The target was a polyketide cyclase from Alphaproteobacteria.

Target sequence: MHELSLTRLIDAPREKLFRAWTDPALIPQWFCPPPWGVSEAHTDVRTGGSTLIVMRGPEGQEFPNRGVYLEVIPNEKIVFTDAYTEAWVPSEKPFMTGILTFEEEEGKTRYTAIVRHWTAEDLAQHEAMGFEQGWGIATDQLEALVKRI

Starting minibinder sequence: MSAEEERRVLRRLIKRAIEFARSGDLFMMADIFKDIGLNGFTASEFFEKALERHGDELDEEERKAFERAKELMEIYGMALGSPGGIPDSLKR

The two are predicted to dock like this:
Amino acid sequence: MHELSLTRLIDAPREKLFRAWTDPALIPQWFCPPPWGVSEAHTDVRTGGSTLIVMRGPEGQEFPNRGVYLEVIPNEKIVFTDAYTEAWVPSEKPFMTGILTFEEEEGKTRYTAIVRHWTAEDLAQHEAMGFEQGWGIATDQLEALVKRI
Amino acid sequence: MSAEEERRVLRRLIKRAIEFARSGDLFMMADIFKDIGLNGFTASEFFEKALERHGDELDEEERKAFERAKELMEIYGMALGSPGGIPDSLKR
Repeated sequence: MHELSLTRLIDAPREKLFRAWTDPALIPQWFCPPPWGVSEAHTDVRTGGSTLIVMRGPEGQEFPNRGVYLEVIPNEKIVFTDAYTEAWVPSEKPFMTGILTFEEEEGKTRYTAIVRHWTAEDLAQHEAMGFEQGWGIATDQLEALVKRI
Repeated sequence: MSAEEERRVLRRLIKRAIEFARSGDLFMMADIFKDIGLNGFTASEFFEKALERHGDELDEEERKAFERAKELMEIYGMALGSPGGIPDSLKR
């Protein structure tokens, strides 16, 4: 399958990891590696609810990330995709579907992110652009955040 | 890699990086990263080492243009590896 993944055992309750991914007040605190930030976050956390996270660069660059939730199981699972936007409008250029799971493991959380692509070319591009490094940095920031909230 | 081959790679890279910096075309940036086998998180050391070894072959304008291109590649490259995915302007 055309997927990339990251897994990490995080010493925090899964409820905090789920909240960090779904609370628009928390997303700006971890989502981007510096010097990028989040200028706008909106999450309608339900199956079919829309999501918008706008990344903003140090010189005013803005990259909007739009999508919808395909599956939400509180504190356990989030599936989202950029294949659709609000009201199930198909995106012109779908790129990925993200599958996040938060599993209790001996008082900690096994955090797993699986990112699926439609083509081997999109997977190779995502990997070449630094999926491992970028998601790794974001996950470090996520871990630090959930340990202090 | 031999010193001669490194020089040739650096000169080609500088030309392509200057074109990227002038156009803002993220596909040009992606092609540079693919060609060198690196990304915005890992390319900085490569560029610094290449400049240390061969940078005296660049005039002042080439150095400024390359430094600007390097800066832009680092900025954009870090966004492209973030959990948000990639921007529409880089989707095929």

All structures and binding outcomes here were computed predictions, and none came from an assay.

## Design 1: positions 72 and 88

Predicted binding by the Leu72→Met/Asp88→Glu variant trailed that of the starting binder, which remained the working design. Leu72, in binder helix 4, had only grazed target Glu59, and methionine found no steady partner. Loop residue 88 brushed target Lys93 either way. The cost may have arisen nearby, where binder Leu90 lost its backbone hydrogen bond to target Gln125.

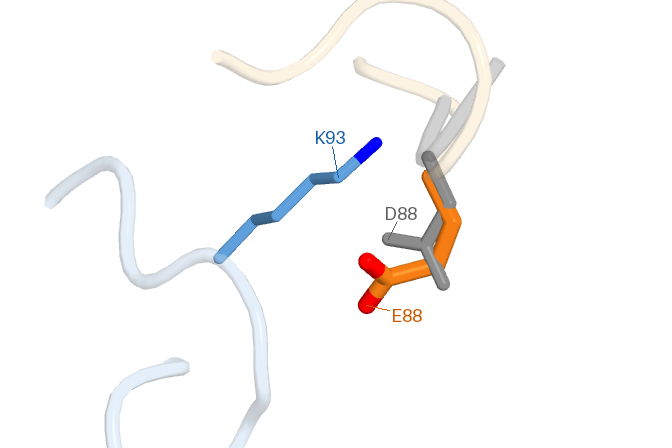
Asp88→Glu near target Lys93, with the old side chain gray, the new one orange and the target residue blue. The close-ups each come from a single predicted structure, whose polar contacts are dashed; only those that persist from model to model count as bonds in the text.

## Design 2: position 82

Ser82→Asn was predicted to weaken binding. This binder loop residue still rested against target Met55 and even added a backbone hydrogen bond to target Trp135. The contacts did not explain the decline, although the larger side chain may have been harder to accommodate.

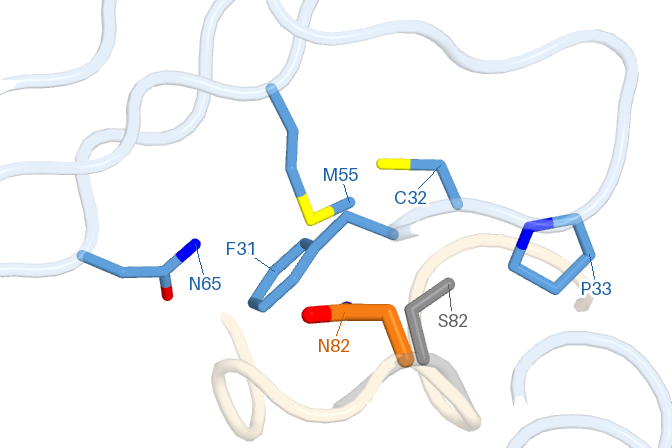
Ser82→Asn beside target Phe31, Pro33 and Met55.

## Design 3: positions 90 and 91

With Leu90→Pro/Lys91→Arg, modelled association was strongly disfavored relative to the working design. Binder Lys91 had formed a salt bridge with target Asp82 and lain against Lys93 and Phe95, whereas arginine paired with target Glu40 and Glu62. Binder residue 90 exchanged its backbone hydrogen bond to target Gln125 for contact with Phe63. Proline restricts the backbone and may have helped steer the tail onto a less suitable patch.

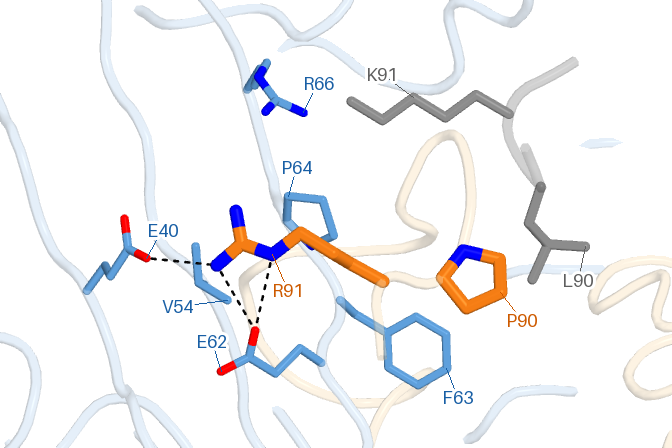
Leu90→Pro/Lys91→Arg near target Glu40, Glu62 and Phe63, with the old binder overlaid on the new pose.

## Design 4: positions 38 and 87

Computed binding by the Leu38→Phe/Pro87→Arg variant fell short of the working design's. Phe38, in binder helix 2, made no steady contact. In the binder's loop, Pro87 had leaned on target Phe63, but arginine moved to Phe95 and Met96. Binder Ile86 lost its own contact with Phe95, suggesting that the long arginine displaced useful hydrophobic packing.

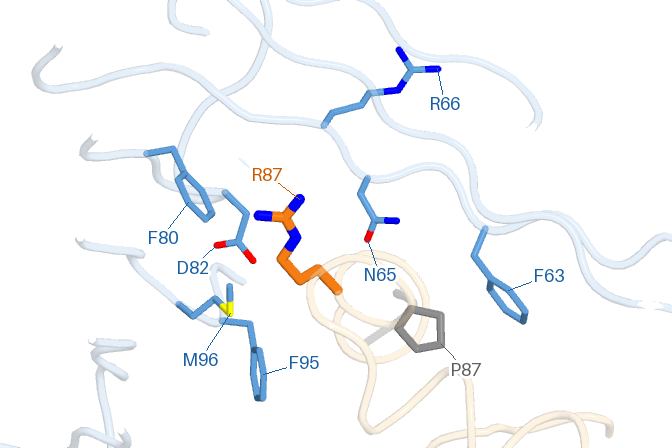
Pro87→Arg among target Phe63, Phe95 and Met96.

## Design 5: positions 88 and 92

Asp88→Arg/Arg92→Leu was predicted to reduce binding. Binder Arg88 lay more fully against target Lys93, while Leu92 gave up the terminal arginine's faint contacts. Binder Lys91 also lost its salt bridge to target Asp82. Placing a positive charge beside a target lysine may have unsettled the tail, though neither replacement was tested alone.

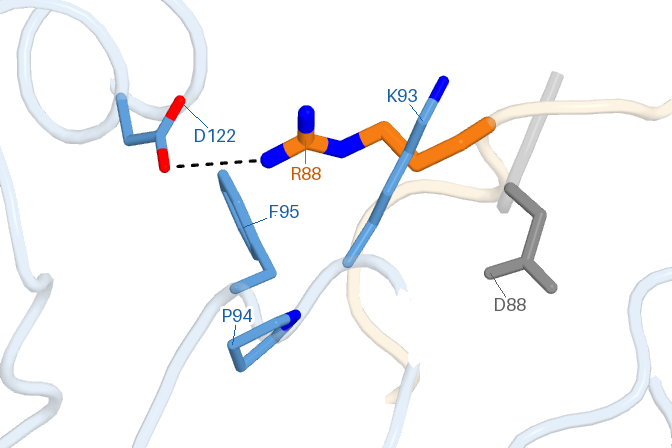
Asp88→Arg near target Lys93, Pro94 and Phe95.

## Design 6: positions 79 and 88

For the binder carrying Ala79→Pro/Asp88→Ser, predicted association was favored, and it became the working design. Residue 79, late in binder helix 4, kept its contact with target Trp36 and traded Phe63 for Met55, both nonpolar partners suited to proline. Binder Ser88 only skimmed target Pro64.

The pose also shifted. Binder Ala30, Phe33 and Lys34 engaged target Gln125, Ala128 and Glu121 respectively, while binder Asn39 and Phe41 lost contacts. This new seating against a target helix may explain the gain, which could not be assigned to either replacement.

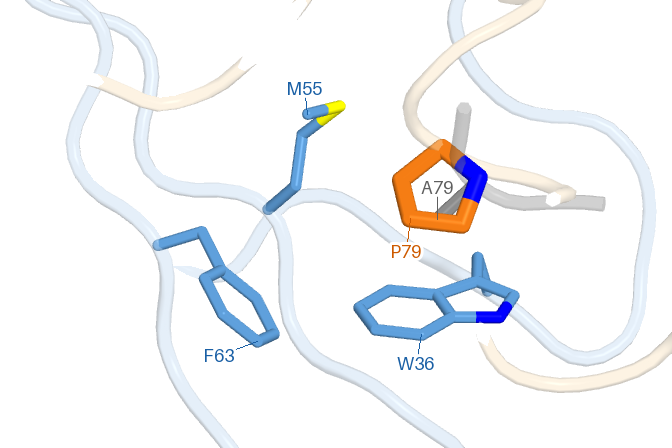
Ala79→Pro beside target Trp36, Met55 and Phe63.

## Design 7: position 82

Predicted binding by the Ser82→Gly variant far surpassed that of the working design, and the replacement was kept. Serine had only brushed its target neighbors, whereas glycine made a backbone hydrogen bond to target Trp135. Binder Gly81 gained another to target His126, and binder Met78 and Pro79 reached target Gln133 and Pro33. With no side chain and greater backbone freedom, glycine probably let the loop settle closer.

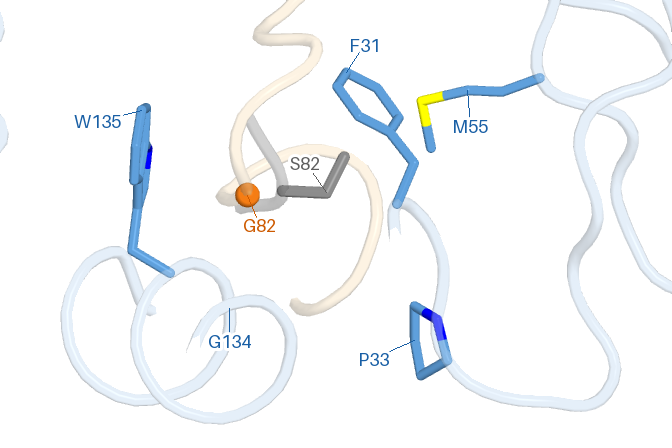
Ser82→Gly near target Met55, Gly134 and Trp135.

## Design 8: positions 34 and 82

Lys34→Ala/Gly82→Ser was predicted to weaken binding sharply. In binder helix 2, alanine preserved lysine's contacts with target Glu121 and Gln125. Serine, however, lost the backbone bond to target Trp135, and binder Met78 came away from target Gln133 and Ile137. Given design 7, restoring serine was the likelier cause.

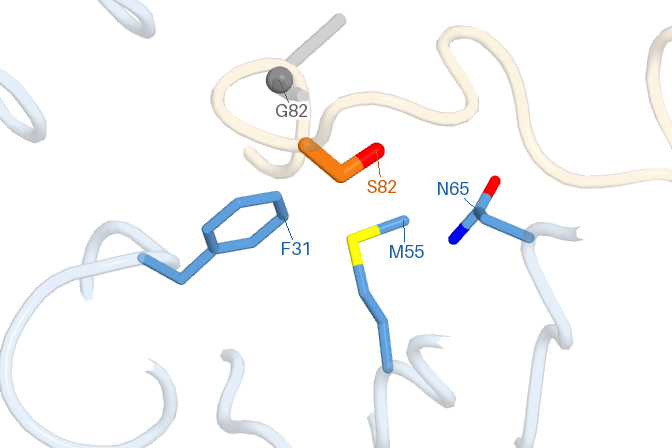
Gly82→Ser near target Phe31, Met55 and Asn65, with the old binder overlaid on the new pose.

## Design 9: positions 82 and 84

With Gly82→Ser/Gly84→Tyr, computed association was heavily disfavored relative to the working design. Binder Tyr84 lay against target Phe31, Ile53, Asn65 and Phe80, where glycine had made only light contact. Binder Ser82 retained the backbone bond to target Trp135, but binder Pro79 left target Pro33. Neither that bond nor the added aromatic packing was enough, suggesting that loop shape mattered more.

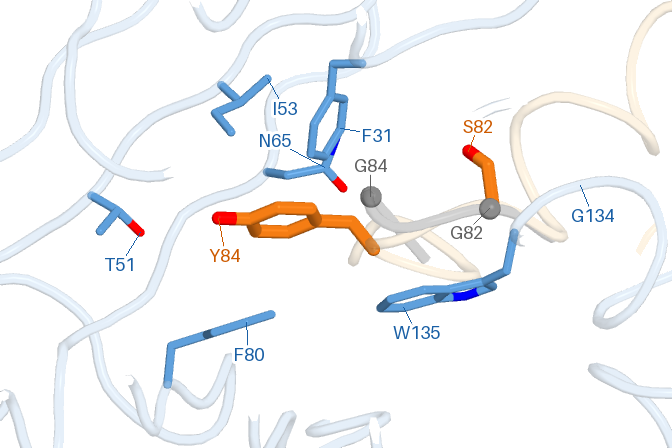
Gly82→Ser/Gly84→Tyr among target Phe31, Ile53, Phe80 and Trp135.

## Design 10: position 89

Modelled binding by the Ser89→Gln variant resembled that of the working design, so serine stayed. Serine had scarcely reached target Phe63, while the longer glutamine rested on it and hydrogen-bonded to the backbone of target Glu62. The cost of ordering a flexible loop side chain may have offset these additions.

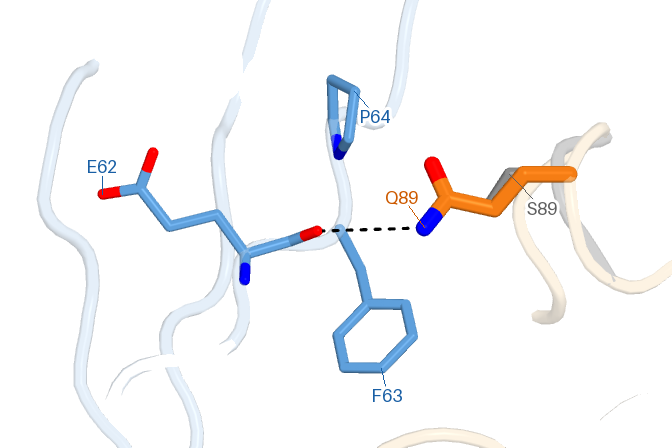
Ser89→Gln beside target Glu62, Phe63 and Pro64.

## Design 11: position 75

Ile75→Arg was predicted to leave binding essentially unchanged and was not adopted. In binder helix 4, arginine kept the backbone hydrogen bond to target Trp36 and the contact with Pro58, adding a salt bridge to target Glu59. Such charge pairs often yield little because both partners must give up interactions with water.

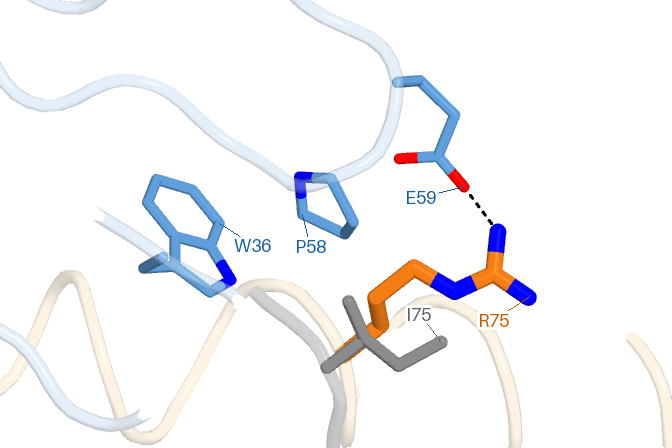
Ile75→Arg beside target Trp36, Pro58 and Glu59.

## Design 12: positions 34 and 79

For the binder carrying Lys34→Leu/Pro79→Glu, modelled association was favored, making it the new working design. Binder Leu34 touched target Glu121 and Gln125, as lysine had. Binder Glu79 stayed on target Trp36 and exchanged Pro33 for Met55, presumably using its nonpolar stem.

Binder Ile75 also gained packing against target Pro35 and Trp36, and binder Gly84 formed a backbone hydrogen bond to target Asn65. Removing proline may have relaxed the end of helix 4, but the two replacements were not separated.

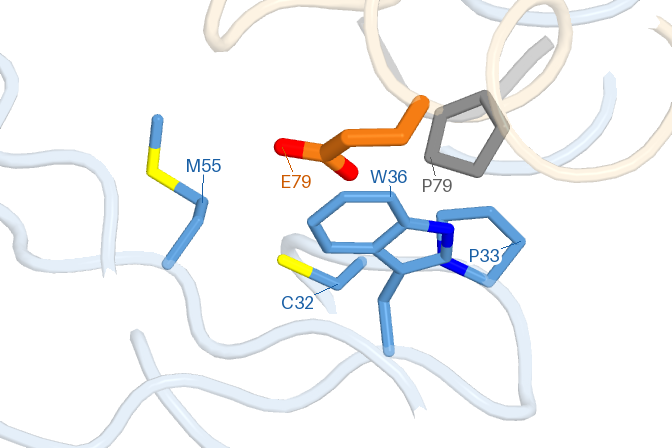
Pro79→Glu near target Pro33, Trp36 and Met55.

## Design 13: positions 83 and 92

Predicted binding by the Pro83→Asp/Arg92→Val variant lagged far behind that of the working design. No reliable pose emerged, so the new contacts were unknown. Binder Pro83 had nestled against target Phe31, Trp135 and Ala138, while binder Arg92 hardly engaged the target. Putting a charge into proline's hydrophobic site seemed the more probable problem.

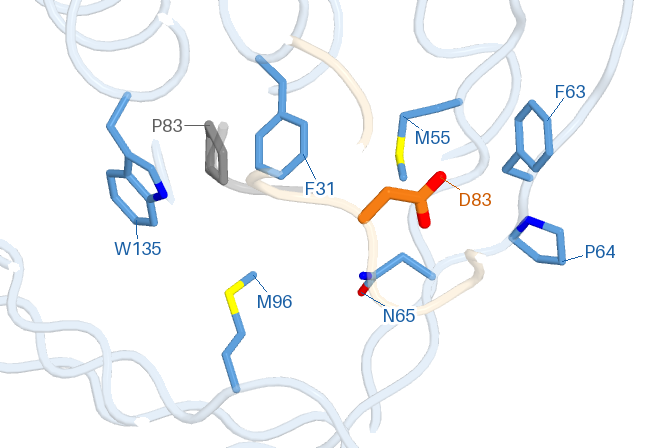
Pro83→Asp near target Phe31 and Trp135, with the variant overlaid on the earlier design's pose.

## Design 14: positions 76 and 80

Tyr76→Met/Leu80→Arg, both in binder helix 4, was predicted to weaken binding greatly. Methionine still met target Trp36 and Phe63 but lacked tyrosine's ring and its hydrogen bond to target Gln61. Arginine kept leucine's contact with target Met129 while bringing charge to that nonpolar neighbor. Either could have hurt, and binder Gly84 also lost its bond to target Asn65.

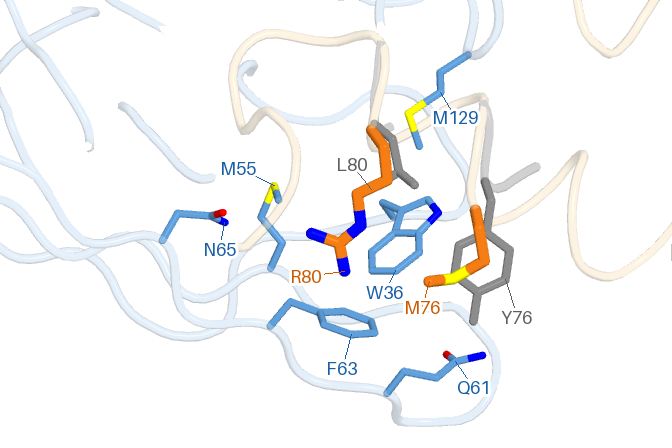
Tyr76→Met/Leu80→Arg among target Trp36, Gln61, Phe63 and Met129.

## Design 15: positions 86 and 91

With Ile86→Val/Lys91→Arg, expected association was on par with the working design, which was retained. Both loop replacements conserved the chemistry: valine still touched target Phe95 and Met129, and arginine maintained the salt bridge to target Asp122 and the backbone bond to Lys93. This tolerance cast suspicion on binder Pro90 in design 3, although the background had since changed.

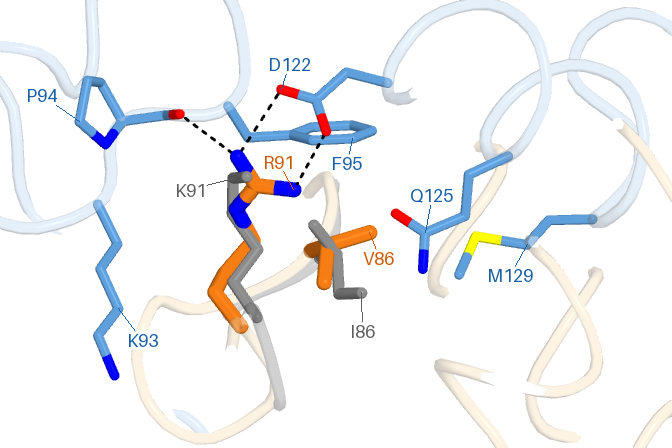
Ile86→Val/Lys91→Arg near target Lys93, Phe95, Asp122 and Met129.

## Design 16: positions 79 and 81

Computed binding by the Glu79→Met/Gly81→Ala variant fell far below the working design's. Methionine kept target Trp36 and Met55 as partners and added Phe63. Alanine pressed against target Met129 and Gly130 but lost glycine's backbone hydrogen bond to His126. Binder Ala30 and Leu34 also let go of target Gln125, so the extra methyl group may have nudged the binder out of position.

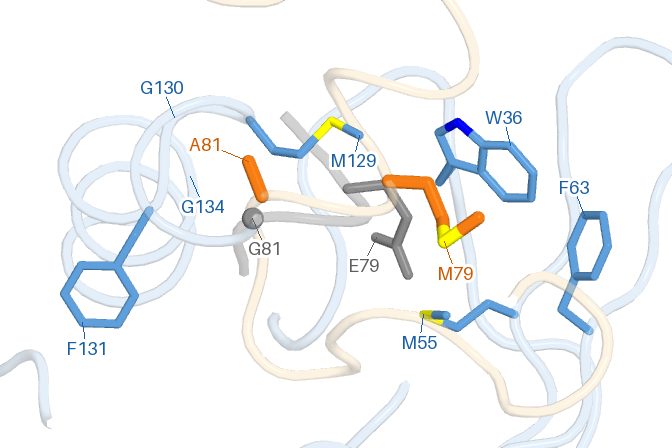
Glu79→Met/Gly81→Ala among target Trp36, Met55, Met129 and Gly130.

## Design 17: positions 78 and 81

Met78→Gln/Gly81→Arg was predicted to impair binding severely, and the variant could not be placed with confidence. Binder Met78 had covered target Gln133 and Ile137, and binder Gly81 had bonded to target His126. Arginine probably crowded that close backbone approach, consistent with design 16, though the more polar glutamine may have contributed.

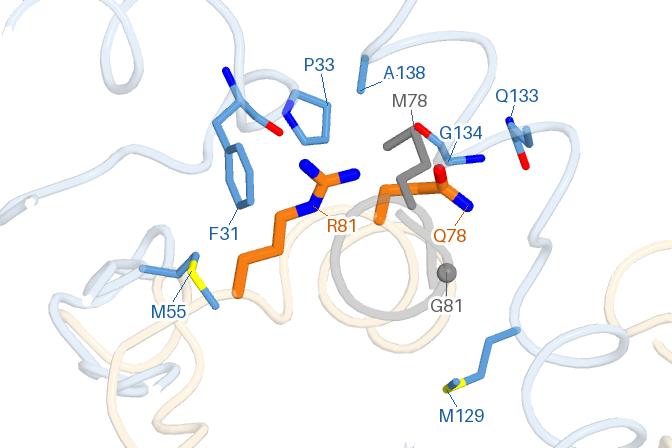
Met78→Gln/Gly81→Arg near target Met129, Gln133 and Gly134, with the variant overlaid on the earlier design's pose.

## Design 18: positions 33 and 37

For the binder carrying Phe33→Thr/Gly37→Ala, predicted association was strongly disfavored relative to the working design. In binder helix 2, threonine still touched target Ala128 and Met129, and residue 37 remained marginal. However, binder Ile36 and Leu38 lost their packing against target Ala128 and Glu121, and binder Ala43 lost its backbone bond to Ala128. Removing the large ring or adding the methyl may have loosened the helix's fit.

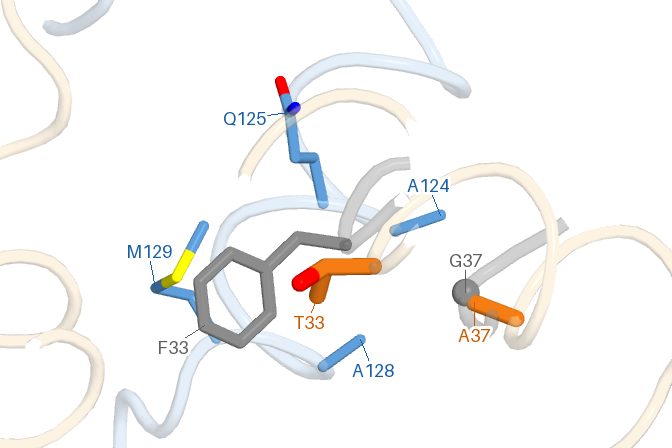
Phe33→Thr/Gly37→Ala beside target Ala124, Ala128 and Met129.

## The resulting binder

Design 12 was the best overall, with predicted binding far stronger than at the start. Its net replacements were Lys34→Leu/Ala79→Glu/Ser82→Gly/Asp88→Ser.

Final sequence: MSAEEERRVLRRLIKRAIEFARSGDLFMMADIFLDIGLNGFTASEFFEKALERHGDELDEEERKAFERAKELMEIYGMELGGPGGIPSSLKR

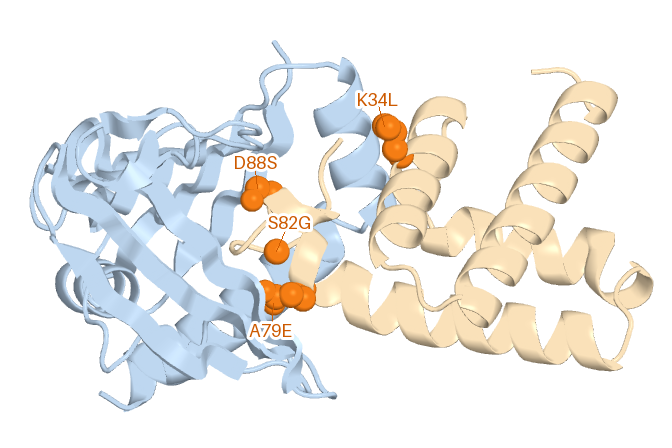
The final complex, with the target pale blue, the binder pale orange and side chains that differ from the start as orange spheres.

## What this target wanted

The predictions favored a compact turn at the end of binder helix 4, with Gly81, Gly82 and Gly84 making backbone hydrogen bonds to target His126, Trp135 and Asn65, and binder Pro83 against target Phe31 and Trp135. Gly82 had the clearest support because it was tested alone.

Around that turn, they favored an aromatic hydrogen-bonding residue at binder position 76, nonpolar side chains at 78, 80, 86 and 87, and a positive charge at 91 for target Asp122. Binder Phe33, Leu34, Ile36 and Leu38 supplied a hydrophobic face along the target helix spanning Glu121 to Met129. Binder positions 75 and 89 tolerated longer polar side chains without benefit.

The predictions argued against side chains at 81 or 82, charge at 80, 83 or 87, proline at 90, and removal of the rings at 33 or 76, though most of these warnings came from paired replacements. Preserving the close backbone fit appeared to matter more than adding side-chain contacts.